# Varying an antibody against the BON domain of DR_0888

The starting design was an antibody Fv, a pair of heavy and light variable domains, set against the BON domain of DR_0888, an uncharacterized protein from Deinococcus radiodurans. Every structure and binding change described here was computed, not measured.

Target sequence: DTSRIAKAVLSAIRGNGELANNPIDVLQSGNSVILRGAVDSDHELRLAEQLARGVQGVSGVDISGLRVAQ

Starting design: VH: QVQLQQSGPRLVRPSQTLSLTCAISGDSITNSDLRWSWIRQSPSRGLEWLGRTYYDDDWDDDYAVSVKSRITVNPDTSRNQFTLQLNSVTPEDTALYYCARSDRRTLWFGFVFDYWGQGTLVTVSS VL: QSALTQPASVSGSPGQSITISCTGTSSDRKALFLISWYQQHPDKAPKVLLYEVSKRPSGVSSRFSGSKSGNTASLTISGLQAEDQADYHCSSVLNSRSIVFGGGTKLTVL

The two are predicted to dock like this:
């Protein structure tokens, strides 16, 4: 599979000041992306999902691999 | 059978560049799932990840903040190998240097190292 | 200056269970989800034992198990054997571009 959409999503996450210091990885599955890693809060979880959905070409976002540390 | 074979000088003088090579067999350095790192080990600081290079449509590098101003990790696709260059070394750079592979498919971000080179002890002294 | 703190040494007798801790800073609990453990015998490269806290790669004995609680990840070795005498290192992913190791723990089997 190509990784173009996943790389765009990862770049957006790395560029977001609230998310950049979290260990979040992005994998591509067709036109969907899979987020894996850990964040500090439910707010960050939702922000990561929203940011991924906003990237051109993303048709689905799976956040089941993200853990929230609280 | 994946093997990482290291080569390079074991003695480097202060202010010179430390240069080591890691030759890869059983994998391709352009495999987009794999990451190619240098890690060093010293009694005073333990294991230290220094940096990595990898190919995913283009080449990308990540470097540890502590060495970012002095380090380069270079791929060589024609020889299926990668090198470490660490500039302006001091005796504090004396360490056992390892190259290592990680696989992003099975592990987060390719930061779990499943294959390692044999190690090269580099002494920096005058 | 590791962000991950390990005891310098631990010891145990054959057949016992021992636990090695890896403690992160109180401000970065998310890093504990991404803890890996390595075993290193003298004059050998490290070998991964566990990743993602408790997952074992193929070929690693089920005697090695991992857990986390609070700000501490733990490696437990059950049924201690003489060949378990080695150094043990934890590591964690700091962000999508960097990793840190703990200081290492020397295990002596008596």
């Amino acid at each position: 599979d190509t990784s173009r959409i996943a790389k765009a999503v990862l770049s957006a996450i790395r560029g977001n000041g609230e998310l950049a210091n979290n260990p979040i990885d992005v994998l591509q599955s067709g036109n969907s992306v899979i987020l894996r890693g850990a964040v500090d809060s439910d707010h960050e979880l939702r922000l990561a999902e929203q940011l991924a959905r906003g990237v051109q070409g993303v048709s689905g976002v799976d956040i089941s691999g993200l853990r929230v540390a609280q | 059978q994946v093997q990482l074979q290291q080569s390079g000088p074991r003695l480097v003088r202060p202010s010179q560049t430390l240069s080591l090579t890691c030759a890869i067999s059983g994998d391709s350095i352009t495999n987009s799932d794999l990451r190619w790192s240098w890690i060093r080990q010293s009694p005073s600081r333990g294991l230290e990840w220094l940096g990595r290079t990898y190919y995913d449509d283009d080449w990308d590098d990540d470097y540890a903040v502590s060495v970012k101003s002095r380090i380069t990790v270079n791929p060589d696709t024609s020889r299926n190998q990668f090198t470490l260059q660490l500039n302006s070394v001091t005796p504090e750079d004396t360490a056992l240097y390892y190259c290592a592979r990680s696989d992003r498919r099975t592990l987060w971000f390719g930061f779990v190292f499943d294959y390692w080179g044999q190690g090269t002890l580099v002494t920096v002294s005058s | 200056q590791s962000a991950l703190t390990q005891p310098a040494s631990v010891s145990g007798s054959p057949g016992q269970s021992i636990t090695i801790s890896c403690t992160g800073t109180s401000s970065d609990r998310k890093a504990l989800f991404l803890i890996s453990w390595y075993q290193q015998h003298p004059d050998k490269a490290p070998k991964v034992l566990l990743y993602e806290v408790s997952k074992r790669p193929s070929g690693v004995s089920s005697r090695f198990s991992g857990s986390k609680s609070g700000n501490t990840a733990s490696l437990t070795i059950s049924g201690l054997q003489a060949e378990d005498q080695a150094d043990y290192h934890c590591s964690s992913v700091l962000n999508s571009r960097s990793i840190v190791f703990g200081g290492g723990t020397k295990l002596t089997v008596l």

Residues are numbered sequentially along each chain, not by an antibody convention.

At the centre of the interface, heavy Phe109 lay across target Pro23, Ile24 and Asp25, and heavy Arg104 formed a salt bridge with that aspartate. On one flank, heavy CDR2 met target Ser3 and Lys7. On the other, light Lys30 paired with target Asp40, and light Phe33 rested on target Ala38 and the loop from Arg67 to Ala69.

Each step was made on, and compared with, the parent sequence, meaning the best design up to that point.

## The light chain at target Pro23 and Arg67

With proline in place of light Val93, binding was predicted to be better. Both residues sat against target Pro23, so the contacts did not explain the gain. Proline restricts the backbone and may have steadied light CDR3 in a suitable shape. The substitution entered the parent sequence.

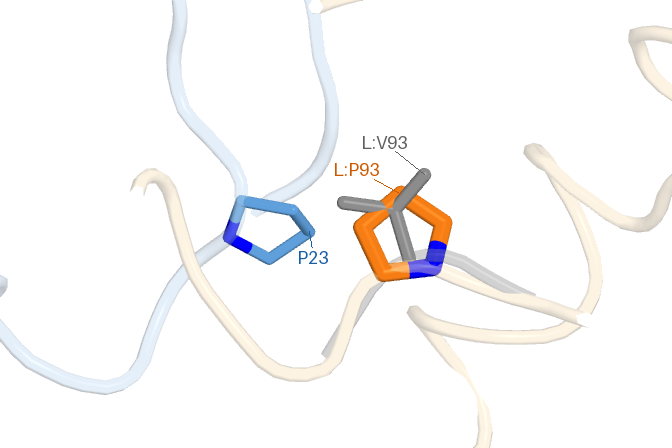
Proline (orange) in place of light Val93 (gray), with target Pro23 (blue). Throughout, dashed lines are the polar contacts of just the one model drawn; the discussion ignores those that don't recur across predictions.

The next step put threonine in place of heavy Asp56, methionine in place of light Arg29 and aspartate in place of light Phe33, and the computed verdict was a large setback. Heavy Thr56 hydrogen-bonded to target Lys7 but lacked the bond to Ser3, and light Met29 lost a faint contact with target Ala69. Light Asp33 reached only target Arg67, where the ring had also covered Val68 and Ala69. That lost packing may have mattered, though no substitution was tested alone. None was kept.

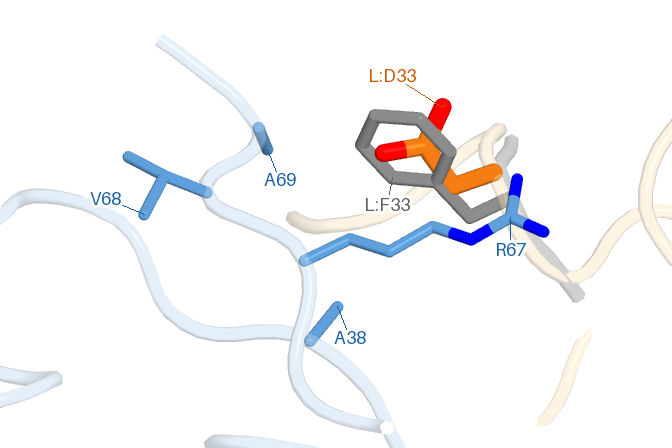
Aspartate in place of light Phe33, with target Ala38, Arg67, Val68 and Ala69.

## Heavy CDR3 and the loops on either side

The variant with glutamate in place of heavy Asp60, valine in place of heavy Trp108 and leucine in place of heavy Phe109 gained slightly in predicted affinity. Heavy Glu60, longer by a methylene, formed a salt bridge with target Lys7 that aspartate had not made. Heavy Val108 gave up tryptophan's contacts with target Arg36 and Gly37, while heavy Leu109 held target Pro23 through Asp25 but not Gly37. The new charge pair may have outweighed the reduced packing. All three were carried forward.

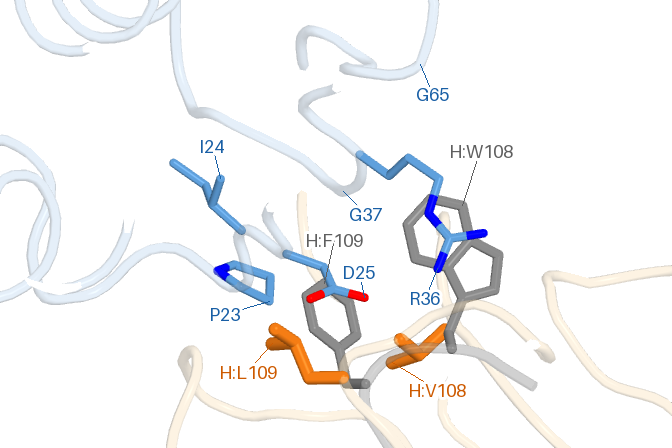
Leucine in place of heavy Phe109 and valine in place of heavy Trp108, with target Pro23, Ile24, Asp25, Arg36 and Gly37.

With phenylalanine in place of heavy Leu107 and glutamate in place of light Phe33, modelled binding came out stronger than for the parent sequence. Heavy Phe107 grazed target Arg36, where leucine had made no lasting contact. Light Glu33 lost target Val68 but stayed against Ala38, Arg67 and Ala69. Its extra length may have preserved packing that the earlier aspartate could not, while placing negative charge near an arginine. The credit could not be divided, and both joined the parent sequence.

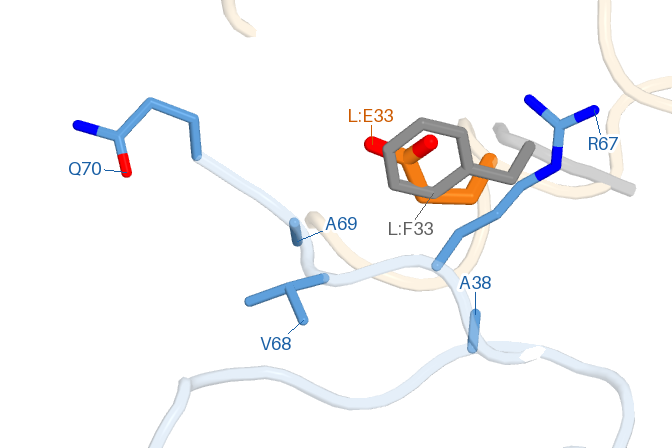
Glutamate in place of light Phe33, with target Ala38 and Arg67 through Gln70.

## The light chain at target Asp40 and Arg67

Tryptophan in place of light Lys30, with glutamate in place of light Val53, left the binder neither more nor less potent in the prediction. Tryptophan covered the same target residues as lysine but could not keep the salt bridge to Asp40. Light Glu53 turned a marginal contact with target Arg67 into a salt bridge, while heavy Arg104 lost its own with target Asp25. Gains and losses may have cancelled, and the parent sequence stood.

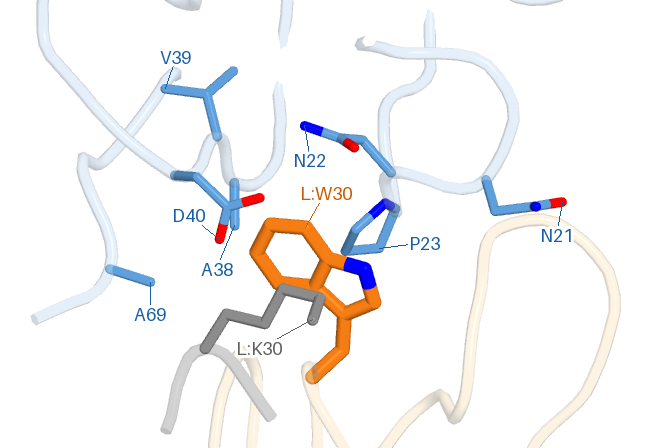
Tryptophan in place of light Lys30, with the old binder overlaid on the new pose near target Asn22, Pro23, Ala38, Val39 and Asp40.

## Heavy CDR3 at target Asp25 and Arg36

When glutamate was put in place of heavy Arg105, expected binding was comparable. Both residues hydrogen-bonded to target Arg36 through the backbone, which probably explains why reversing the side-chain charge mattered so little. Arginine stayed.

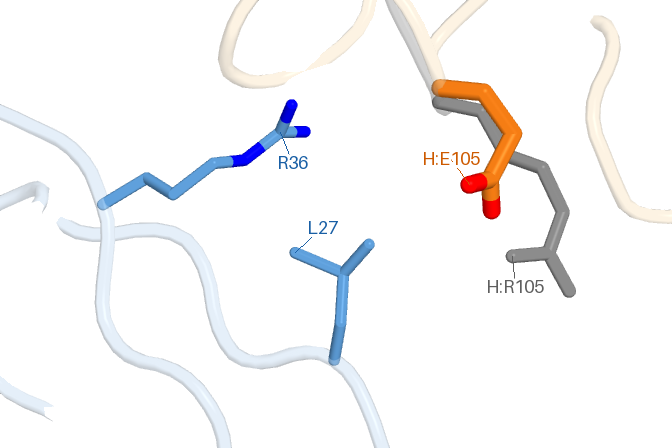
Glutamate in place of heavy Arg105, with target Leu27 and Arg36.

For aspartate in place of heavy Arg104, glutamate in place of heavy Thr106 and glutamine in place of heavy Val108, the predicted result was a setback. Arginine had paired with target Asp25, bonded to the Val26 backbone and leaned on Leu27. Heavy Asp104 lost these contacts and paired with target Arg36 instead, at the price of a negative charge beside Asp25. Heavy Glu106 lost threonine's slight touch on target Arg36, and heavy Gln108 added a hydrogen bond to the target Gly37 backbone. The charge reversal was a plausible cause, though not isolated, and all three were dropped.

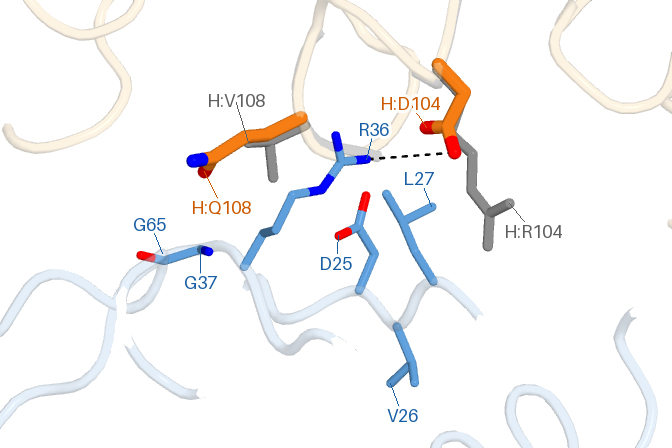
Aspartate in place of heavy Arg104 and glutamine in place of heavy Val108, with target Asp25, Val26, Leu27, Arg36 and Gly37.

## The CDR2 loops at the flanks

A variant with tyrosine in place of heavy Asp56, valine in place of light Glu52 and tyrosine in place of light Leu94 lost predicted affinity. Heavy Tyr56 traded the hydrogen bond to target Ser3 for packing against Ser3 and Lys7. Light Val52 merely rested on target Arg67, where glutamate had made a salt bridge and a backbone hydrogen bond. Light Tyr94, like leucine, only skimmed target Asn21. The lost polar contacts may have been responsible, and the variant was set aside.

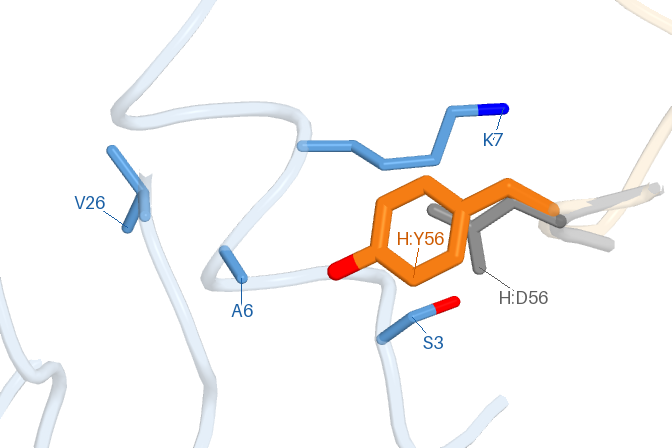
Tyrosine in place of heavy Asp56, with target Ser3, Ala6, Lys7 and Val26.

With tryptophan in place of light Val53 and aspartate in place of light Lys55, computed binding came out about equal to that of the parent sequence. Removing the lysine took a positive charge away from target Arg67, but neither new side chain did more than brush that arginine. They were perhaps too peripheral to matter, and neither was retained.

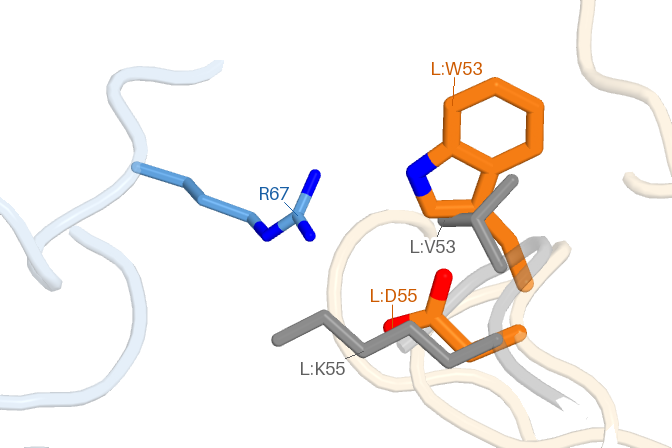
Aspartate in place of light Lys55 and tryptophan in place of light Val53, with target Arg67.

## Heavy CDR3 over target Pro23 to Asp25

Aspartate in place of heavy Val108, with phenylalanine in place of heavy Leu109, left predicted potency about the same. Aspartate loosened valine's contact with target Arg36, while the restored ring covered target Pro23 through Asp25 and extended to Arg36 and Gly37. Either hydrophobic residue seemed acceptable at heavy position 109. The parent sequence was unchanged.

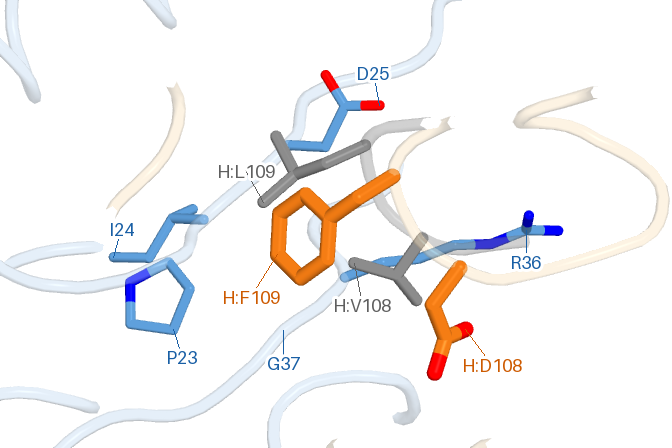
Phenylalanine in place of heavy Leu109 and aspartate in place of heavy Val108, with target Pro23 through Asp25, Arg36 and Gly37.

## The two ends of the target chain

Given asparagine in place of heavy Asp56, glutamine in place of heavy Thr106 and threonine in place of light Arg29, binding was expected to be comparable. Heavy Asn56 preserved the hydrogen bonds to target Ser3 and Lys7, suggesting that they needed no charge. Heavy position 106 remained at the fringe of target Arg36, and light Thr29 exchanged a bond to the target Gln70 backbone for a glancing contact with Ala69. None was adopted.

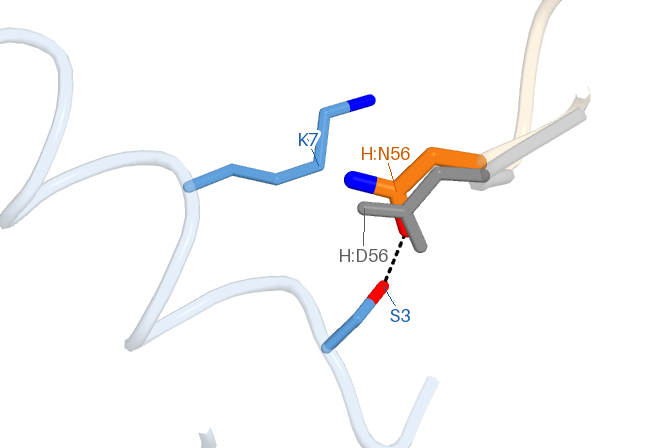
Asparagine in place of heavy Asp56, with target Ser3 and Lys7.

Tyrosine in place of both heavy Asp56 and light Glu52 amounted to a neutral change in predicted binding. Heavy Tyr56 again lay against target Ser3 and Lys7. Light Tyr52 lost the salt bridge to target Arg67 but packed against it and, unlike valine, kept the backbone hydrogen bond. This suggested that the earlier loss with heavy Tyr56 owed more to its companions, perhaps light Val52, and that the salt bridge itself was replaceable. Neither tyrosine was kept.

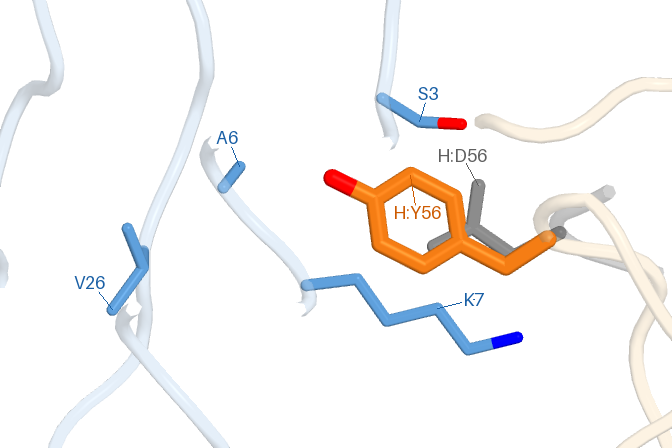
Tyrosine in place of heavy Asp56, beside target Ser3, Ala6, Lys7 and Val26.

## Heavy CDR3 around target Arg36

The variant with leucine in place of heavy Thr106 and proline in place of heavy Val108 kept its modelled affinity. Leucine lost a contact with target Arg36 that had been slight anyway, and proline sat against that arginine as valine had. A compact nonpolar residue apparently stood in for another, and the parent sequence remained.

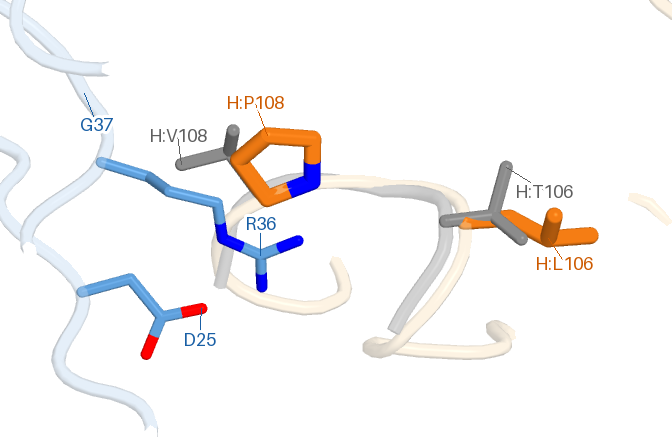
Proline in place of heavy Val108 and leucine in place of heavy Thr106, with target Asp25, Arg36 and Gly37.

With glutamate in place of heavy Arg105 and proline in place of heavy Val112, predicted binding came out roughly level with the parent sequence. The backbone bond from heavy position 105 to target Arg36 survived again, and neither residue at heavy position 112 engaged the target. The pair was not carried forward.

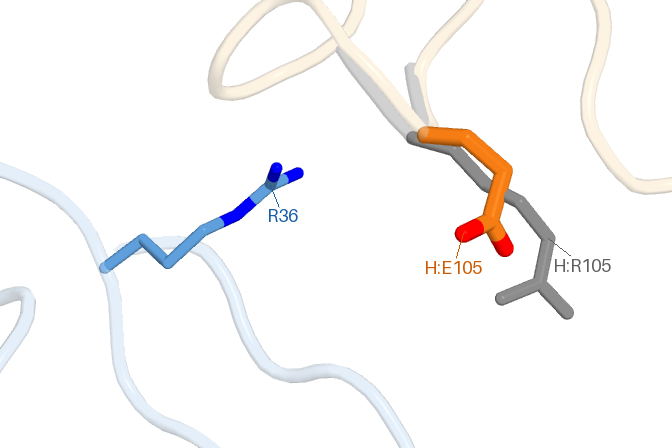
Glutamate in place of heavy Arg105, with target Arg36.

## Light CDR1

Methionine in place of light Leu32 rendered the binder neither more nor less potent in the computation. Neither side chain held a consistent contact with the target, so this conservative exchange probably had little to act on. Leucine stayed.

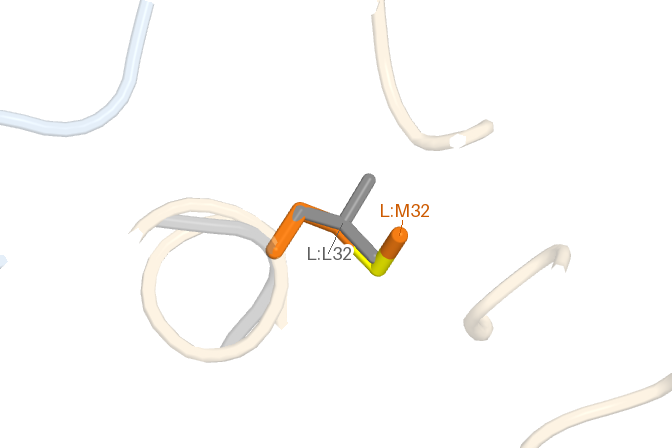
Methionine in place of light Leu32, with no target residue near enough to draw.

When asparagine was put in place of heavy Asp103 and arginine in place of light Ala31, binding was predicted to be comparable. Heavy position 103 had no settled contact before or after. Light Arg31 reached target Pro23, which alanine had not, but the added contact came with no clear gain. Neither substitution was taken up.

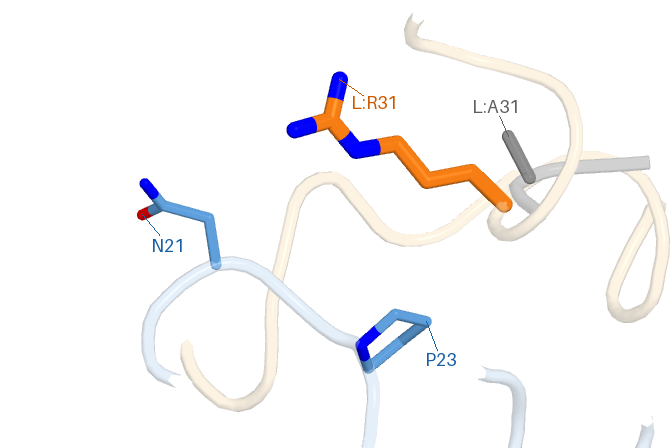
Arginine in place of light Ala31, with target Asn21 and Pro23.

## The whole interface

The best design overall emerged from the fourth step and carried light Glu33 and Pro93 with heavy Glu60, Phe107, Val108 and Leu109. Its predicted binding was far better than that of the starting design, and its interface was modelled with confidence.

Final design: VH: QVQLQQSGPRLVRPSQTLSLTCAISGDSITNSDLRWSWIRQSPSRGLEWLGRTYYDDDWEDDYAVSVKSRITVNPDTSRNQFTLQLNSVTPEDTALYYCARSDRRTFVLGFVFDYWGQGTLVTVSS VL: QSALTQPASVSGSPGQSITISCTGTSSDRKALELISWYQQHPDKAPKVLLYEVSKRPSGVSSRFSGSKSGNTASLTISGLQAEDQADYHCSSPLNSRSIVFGGGTKLTVL

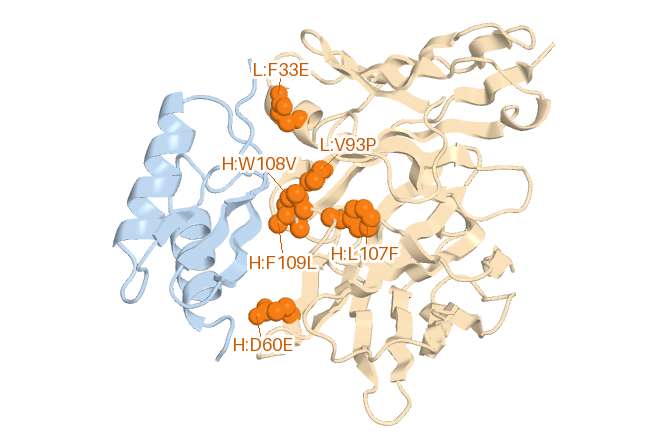
The final complex, with the target in pale blue, the binder in pale orange and side chains that differ from the start as orange spheres.

The predictions favored a binder that covered target Pro23 with nonpolar side chains and met the surrounding charges with opposite ones. At the centre, that meant leucine or phenylalanine at heavy 109, arginine at heavy 104 facing target Asp25, and proline at light 93, the only substitution to give a predicted gain alone. At the flanks, the favored design had glutamate at heavy 60 reaching target Lys7 and glutamate at light 33 spanning target Ala38, Arg67 and Ala69, though each arrived with other changes. It also had a long side chain at light 30, stretching from target Asn22 to Asp40, and a residue at light 52 that preserved the backbone bond to target Arg67.

The predictions argued against aspartate at light 33 or heavy 104 and valine at light 52, with the caution that each was tested only in combination. Heavy 105 and 112 and light 32 tolerated the substitutions tried, but those brought no predicted gain in binding.